Researcher: The target is a DNA-binding response regulator from Chloroflexota: MTPALNVVIVDDEPTLAVVMRMLILQEWPHAEVSLFTSPDDLQTGLLEVPAESVVLMDRRLGGMDSYSAIAELLGSRPDLRVVMLSASLGPEEVASARAAGAVAAYEKPGGINAWHQLFAAVMSSAVDA

The starting nanobody, numbered sequentially along its chain, is: QVQLQESGGGLVQAGGSLRLSCAASGRTSSILAVAWFRQTPGKEREFVAAIVLALDLTLYADSVKGRLTISRGNAKNTVSLQMNVLKPDDTAVYYCAALSLERGRLKEYWGQGTQVTVSS

Computed backbone of the complex, before any changes:
Amino acid sequence: MTPALNVVIVDDEPTLAVVMRMLILQEWPHAEVSLFTSPDDLQTGLLEVPAESVVLMDRRLGGMDSYSAIAELLGSRPDLRVVMLSASLGPEEVASARAAGAVAAYEKPGGINAWHQLFAAVMSSAVDA
Amino acid sequence: QVQLQESGGGLVQAGGSLRLSCAASGRTSSILAVAWFRQTPGKEREFVAAIVLALDLTLYADSVKGRLTISRGNAKNTVSLQMNVLKPDDTAVYYCAALSLERGRLKEYWGQGTQVTVSS
């Protein structure tokens, strides 16, 4: 039996979020992947999020950086493992994500193979914890 | 509110083919993707194939590569799963699922399942 894998995607671009879900399921067919389009929507559904889920949080949500949303989420659910994703990522964005409590930050890639590599890195880190 | 109905399952000999269909009714305009999953008794369900409708992007689990094809069906609001060169290990209940954008959340709707049995 494969271990349970629970992933939450928070991204206000729903077509991309659906693609991300399907790419995850392609590699981990038993995973449970939930999708929310904003941090507020995630908060509304938070009781349904399994313990120790991996949260893929977009840096820009509704025209705002998600750092305060990450910190707020981890304040109420410190069991979650937050990974920030960003279309553009420099050292300051990485530092801000870590200060908010994210375990990692990655730049969103431009192709399917690179997405597979990103998800493999994310899931290896989450599973090994 | 979305309702899904699978059809096309049945008993087939190894090496044979089946075509499953998933028909959606209700609020179908908000469906972003349709996926097929399967489940054998005593095991967790597993992903089989998906189509992301706006992109016509299809994705497959490795276990079914080259044998199964997901596509839009001929009838409106249908998605098909063509299953070729079937093996006894493909025996399962096959479920279609639809992902729908509703009030800032992606909700998942499930059909009741259709049995596929592959005899040796």
């Amino acid at each position: 039996m494969t271990p349970a894998l629970n992933v939450v995607i928070v991204d206000d671009e729903p077509t991309l979020a659906v693609v991300m879900r399907m790419l995850i399921l392609q590699e981990w067919p038993h995973a449970e992947v939930s999708l929310f389009t904003s941090p507020d929507d995630l908060q509304t559904g938070l009781l349904e999020v399994p313990a120790e889920s991996v949260v893929l949080m977009d840096r820009r949500l509704g025209g705002m950086d998600s750092y305060s949303a990450i910190a707020e989420l981890l304040g109420s659910r410190p069991d979650l493992r937050v990974v920030m994703l960003s279309a553009s990522l420099g050292p300051e964005e990485v530092a801000s994500a870590r200060a908010a409590g994210a375990v990692a930050a990655y730049e969103k890639p431009g192709g399917i193979n690179a997405w597979h590599q990103l998800f493999a890195a994310v899931m290896s880190s989450a599973v090994d914890a | 509110q979305v309702q899904l109905q699978e059809s096309g399952g049945g008993l087939v000999q190894a090496g044979g083919s089946l075509r499953l269909s998933c028909a959606a009714s209700g609020r179908t305009s908000s469906i972003l993707a349709v996926a097929w999953f399967r489940q054998t008794p005593g095991k967790e369900r597993e992903f089989v194939a998906a189509i992301v409708l706006a992109l016509d992007l299809t994705l497959y689990a490795d276990s079914v590569k080259g044998r199964l094809t997901i596509s839009r069906g001929n009838a409106k609001n249908t998605v098909s799963l063509q299953m070729n060169v079937l093996k006894p290990d493909d025996t399962a209940v096959y479920y279609c699922a639809a992902l729908s954008l509703e009030r800032g959340r992606l909700k998942e709707y499930w059909g009741q399942g259709t049995q596929v049995t592959v005899s040796s």

Modeller: The structures are computed, so every effect on binding is a prediction rather than a measurement.

Researcher: True or false: Glu108→Pro in the binder's CDR3 is predicted to strengthen binding.

Modeller: False; predicted binding gets weaker. Glu108 forms a salt bridge with target Arg21, whereas proline has no charge and finds no lasting contact. Binder Leu106 picks up target Val18, but in the framework Arg45 loses its salt bridge to target Glu32, and Phe47 its hold on target Pro29. The missing charge and a stiffer backbone may both contribute. Glu108 stays.

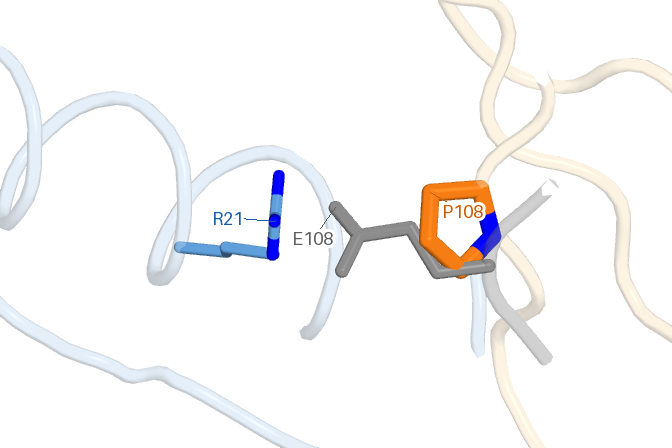
Glu108→Pro beside target Arg21, with the old side chain gray, the new one orange and target residues blue. Each close-up shows one of several predicted models, with close polar atoms joined by dashes; a bond that most other predictions lack is treated as absent in the text.

Researcher: Does Leu59→Arg/Glu108→Trp hurt predicted binding?

Modeller: Yes, it hurts badly, and the variant has no reliable modelled position on the target. Leu59, in CDR2, lies against target Met22, Leu23 and Gln26, a largely greasy patch that probably suits a charge poorly. Tryptophan also cannot reproduce Glu108's salt bridge. Either edit could be responsible, and neither is kept.

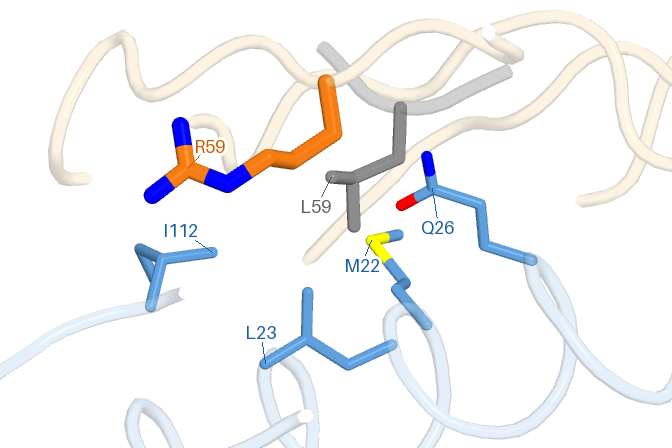
Leu59→Arg with target Met22, Leu23, Gln26 and Ile112.

Researcher: Sort Val52→Arg into one of three predicted bins: stronger binder, weaker binder, or no change.

Modeller: Much weaker binder, by prediction. Val52, in CDR2, rests on Val18 and Val19 of a target helix, and with arginine no trustworthy arrangement of the complex emerges. A long, charged side chain probably cannot fit this hydrophobic spot or find a partner there. The parent sequence stands.

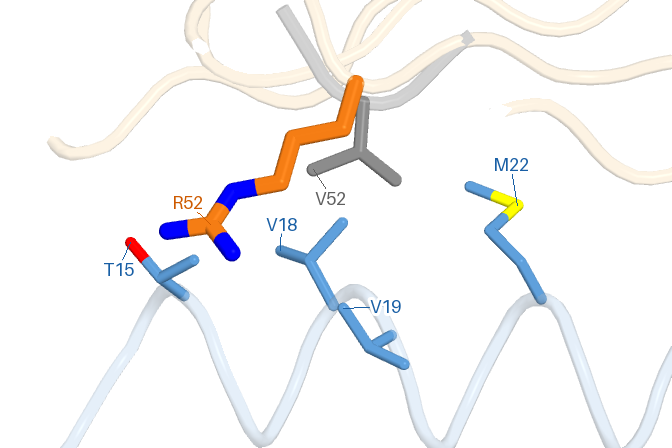
Val52→Arg, laid onto the parent's pose, with target Thr15, Val18, Val19 and Met22.

Researcher: Does the Ala54→Ser/Leu99→Trp variant retain, exceed, or fall short of the parent sequence's predicted binding?

Modeller: It exceeds it in the prediction. In CDR2, Ala54 has no steady contact, and serine only grazes target Thr15. In CDR3, Leu99 touches target Val18, while the larger tryptophan reaches Arg21 and Met22 instead. Binder Leu106 adds target Pro14 and Val18, though Leu32 lets go of Val18. The ring's broad surface may help, but the edits arrive together, so neither can be credited alone. This becomes the parent sequence.

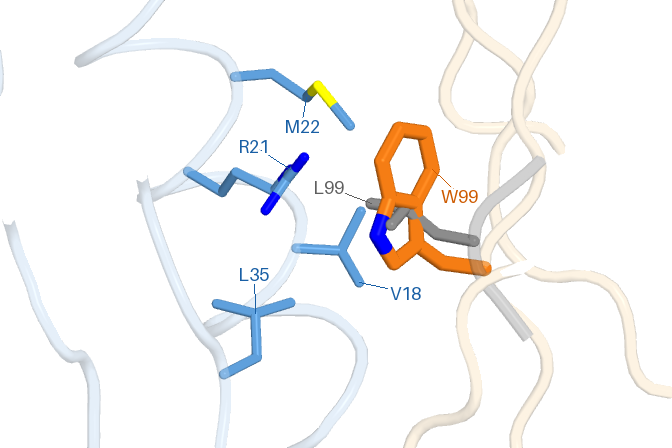
Leu99→Trp with target Val18, Arg21, Met22 and Leu35.

Researcher: Label Arg105→Lys as a predicted gain, loss, or neutral for binding.

Modeller: Neutral, as modelled. In the parent sequence, Arg105 of CDR3 leans on target Asp41 and forms a salt bridge with it. Lysine keeps the charge but only brushes Asp41 and Thr37, which suggests the bridge contributes little. Arg105 remains.

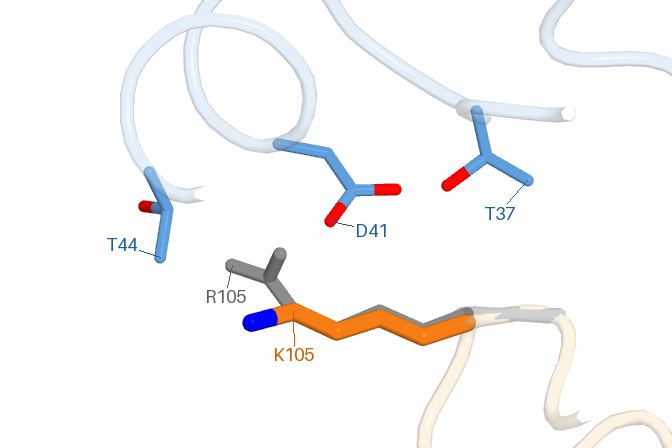
Arg105→Lys with target Thr37, Asp41 and Thr44.

Researcher: True or false: Leu101→Tyr strengthens predicted binding.

Modeller: True, predicted binding improves. Both side chains sit against target Pro14 from this CDR3 position, and binder Arg105 gains a hydrogen bond to target Thr44. Flat aromatic rings often stack well on proline, so a better fit to the same partner is a plausible reason. Tyr101 joins the parent sequence.

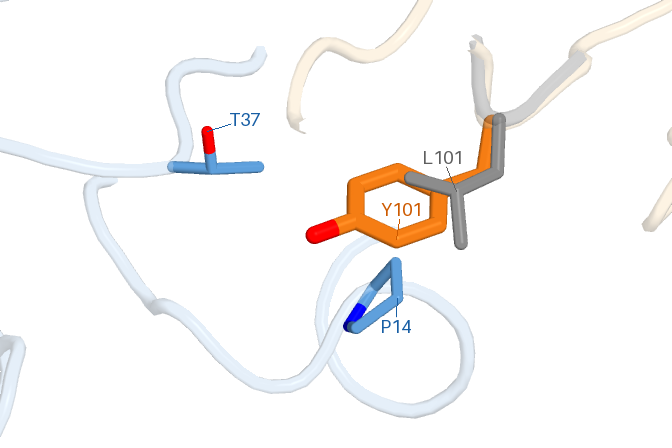
Leu101→Tyr with target Pro14 and Thr37.

Researcher: Is Trp99→Glu expected to hurt binding?

Modeller: No, it is expected to help. Tryptophan lies against target Arg21 and Met22; glutamate contacts Val18 and Arg21, and forms a salt bridge with the arginine. Binder Leu106 loses target Val18. Pairing with Arg21's charge seems to be worth more here than covering it with a large ring. Glu99 is carried forward.

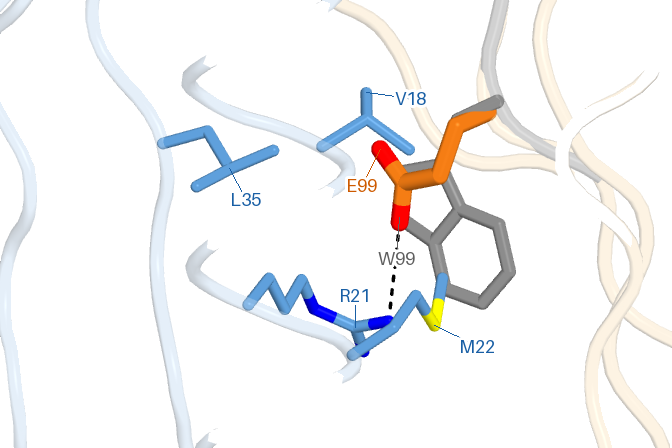
Trp99→Glu with target Val18, Arg21, Met22 and Leu35.

Researcher: Where does the prediction put Leu106→Ile: stronger binder, weaker binder, or no change?

Modeller: No predicted change. Leu106, in CDR3, nestles against target Pro14, Leu35 and Thr37, and isoleucine meets the same residues. The two have the same size and similar greasiness, and the site apparently accepts either branching. Leu106 stays.

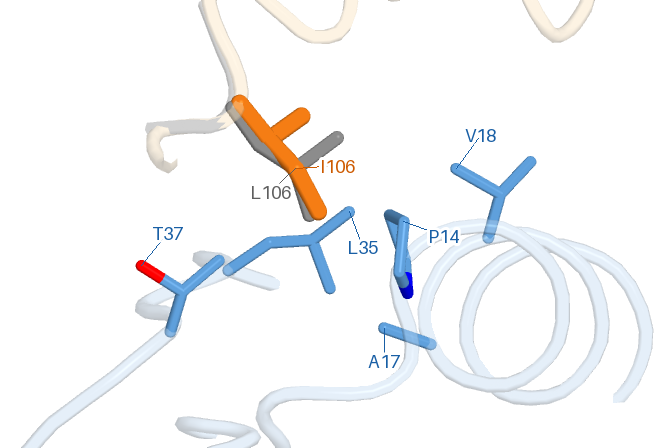
Leu106→Ile with target Pro14, Ala17, Val18, Leu35 and Thr37.

Researcher: Does Leu106→Phe retain, exceed, or fall short of the parent sequence's computed binding?

Modeller: It retains the computed binding. The ring keeps leucine's partners and extends to target Ala17, Val18 and Phe36. Binder Tyr101 adds target Thr37, while Glu99 gains target Leu35 but gives up its close packing with Arg21. These shifts may offset one another; touching more of the target does not by itself make a better design. The parent sequence is unchanged.

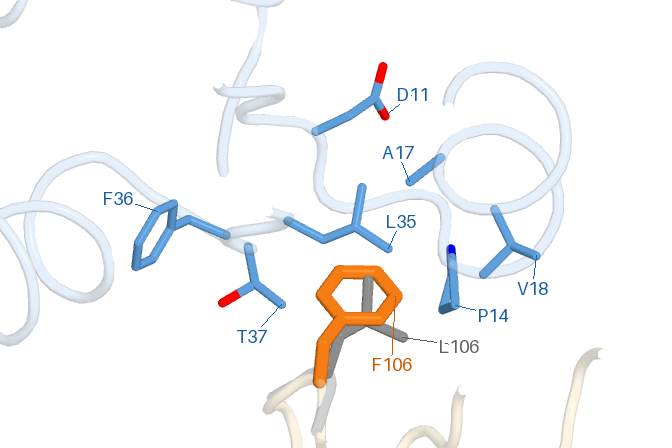
Leu106→Phe with target Pro14, Ala17, Val18, Leu35, Phe36 and Thr37.

Researcher: Is Glu108→Asp a gain, a loss, or neutral for modelled binding?

Modeller: Neutral in the model. Aspartate is shorter but still makes glutamate's salt bridge to target Arg21. Set beside the proline result, this suggests that the negative charge matters more than the exact reach. Glu108 is kept.

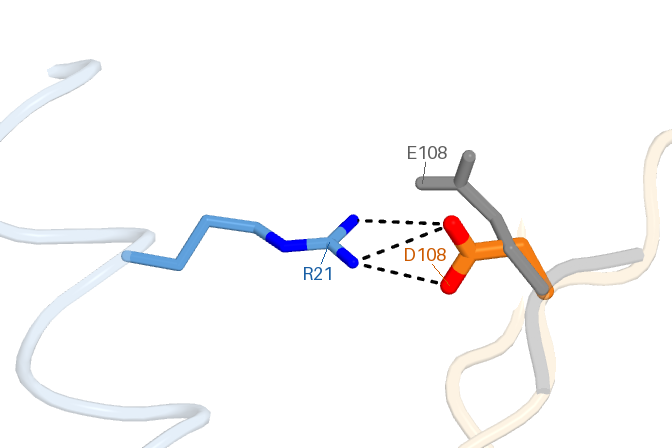
Glu108→Asp with target Arg21.

Researcher: True or false: Leu32→Pro/Leu57→Ile is expected to strengthen binding.

Modeller: False; predicted binding gets much weaker. Leu32, in CDR1, covers target Pro14 and Val18, while proline meets Thr15 and Val18. In CDR2, Leu57 rests on target Val19, but isoleucine leaves it and only skims Ile112. Binder Leu55 also loses target Thr15, although Leu106 regains Val18. Proline may distort CDR1, or CDR2 may lose its seat on the helix; this variant cannot separate the two. Both edits are dropped.

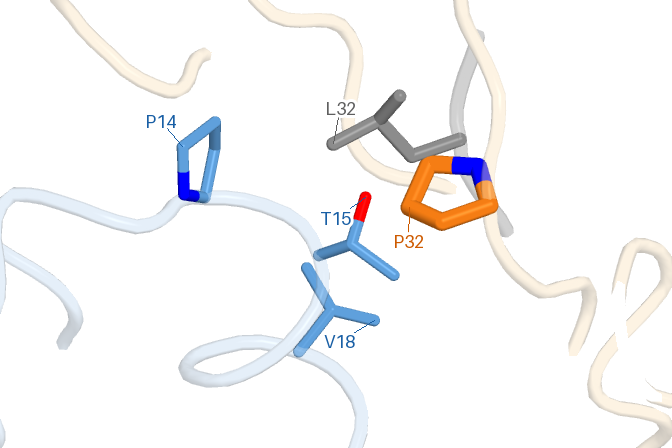
Leu32→Pro with target Pro14, Thr15 and Val18.

Researcher: Does Ser54→Arg hurt binding in the prediction?

Modeller: No, predicted binding is essentially unchanged. Serine makes only glancing contact with target Thr15, and arginine has no consistent partner. Unlike nearby binder position 52, this one probably lets a long, charged side chain point into solvent. Ser54 remains.

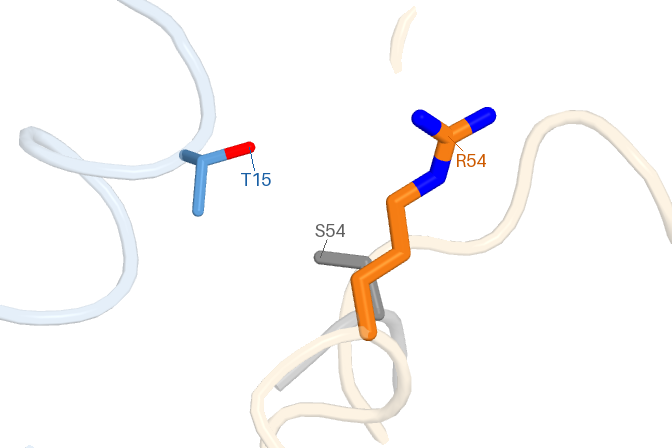
Ser54→Arg with target Thr15.

Researcher: Which predicted bin takes Leu32→Gln: stronger binder, weaker binder, or no change?

Modeller: No change is predicted. Leucine's packing with target Pro14 and Val18 gives way to light contact with Thr15 and Val18, while binder Leu106 picks up Val18. Position 32 therefore seems not to need a hydrophobic side chain, though that does not tell us whether it tolerates proline. Leu32 stays.

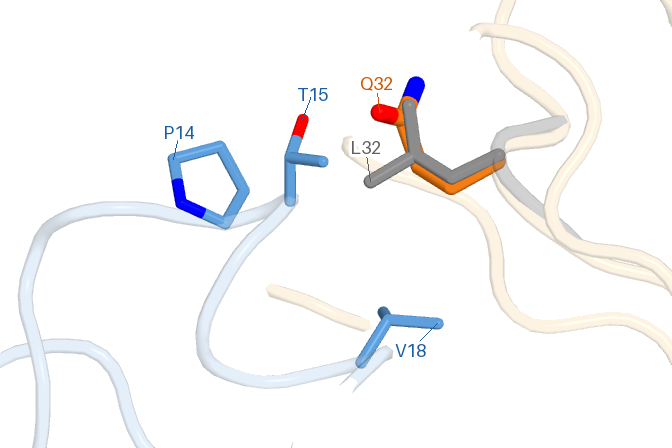
Leu32→Gln with target Pro14, Thr15 and Val18.

Researcher: Is Tyr101→Phe predicted to retain, exceed, or fall short of the parent sequence's binding?

Modeller: It is predicted to retain it. Phenylalanine lies on target Pro14 just as tyrosine does. Removing the hydroxyl has no clear cost, which points to the ring as the source of the earlier advantage over leucine. The parent sequence keeps Tyr101.

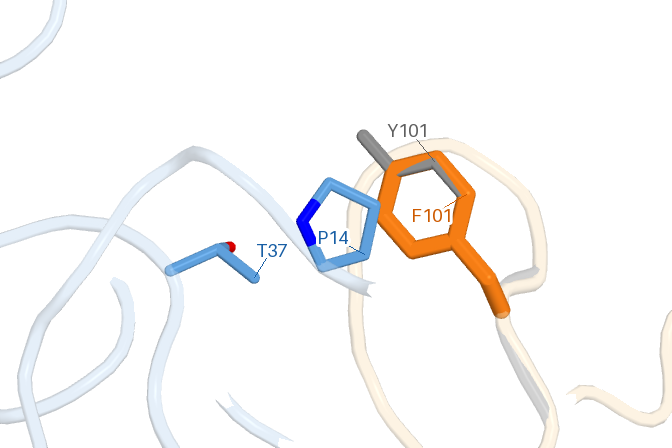
Tyr101→Phe with target Pro14 and Thr37.

Researcher: Label Ala50→Trp as gain, loss, or neutral for predicted binding.

Modeller: A large predicted loss. Ala50, in CDR2, sits against target Met22. Tryptophan touches both Met22 and Val18, but binder Leu55 comes away from target Thr15. The likely reason is that there is room only for a small side chain, and the bulky ring pushes CDR2 out of place. Ala50 stays.

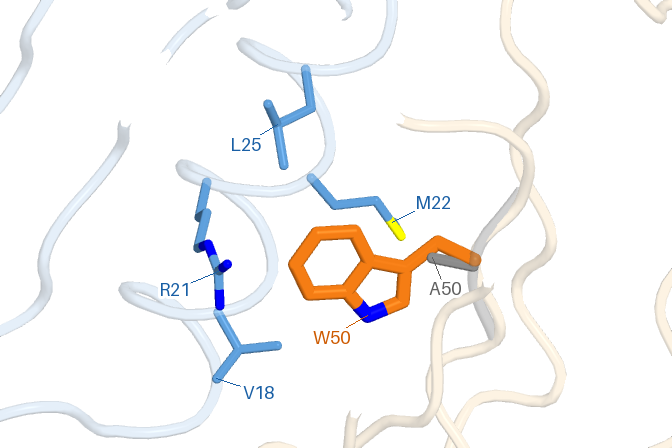
Ala50→Trp with target Val18, Arg21, Met22 and Leu25.

Researcher: Which design is best overall?

Modeller: The one carrying Ala54→Ser/Leu99→Glu/Leu101→Tyr. It is predicted to bind far better than the starting nanobody, and its interface is modelled with confidence.

Its sequence is: QVQLQESGGGLVQAGGSLRLSCAASGRTSSILAVAWFRQTPGKEREFVAAIVLSLDLTLYADSVKGRLTISRGNAKNTVSLQMNVLKPDDTAVYYCAAESYERGRLKEYWGQGTQVTVSS

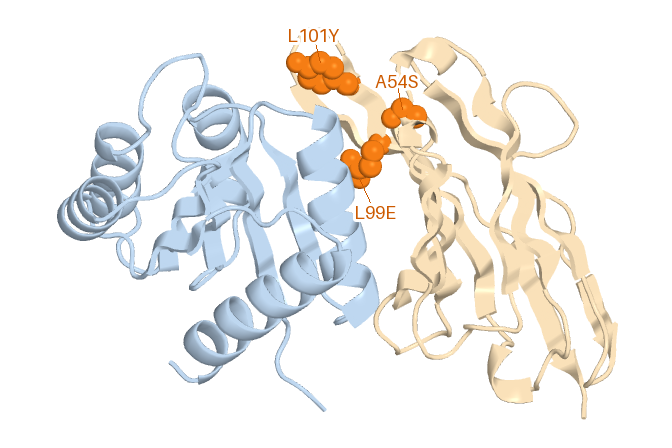
The whole final complex, with the target pale blue, the binder pale orange and side chains that differ from the start as orange spheres.

Researcher: What does this target want from a binder?

Modeller: The predictions favor a close, mostly hydrophobic fit along the target helix from Pro14 to Gln26. Binder Ala50 and Leu59 meet target Met22, Val52 and Leu57 meet Val19, and Leu55 meets Thr15. In the framework, Phe37 and Phe47 cover target Leu25, while Arg45, Phe47 and Tyr60 make hydrogen bonds to target His30, Pro29 and Gln26, respectively; these binder positions are untested.

In CDR3, the predictions favor acidic side chains at 99 and 108 facing target Arg21, with either glutamate or aspartate at 108, and an aromatic ring at 101 against target Pro14. Leucine, isoleucine and phenylalanine all serve at 106, and binder positions 32, 54 and 105 tolerate the polar or charged replacements tried singly.

They argue against bulk at binder position 50, arginine at 52 and proline at 108. Leu59→Arg/Glu108→Trp and Leu32→Pro/Leu57→Ile are also best avoided, though the harmful edit in each pair is unresolved.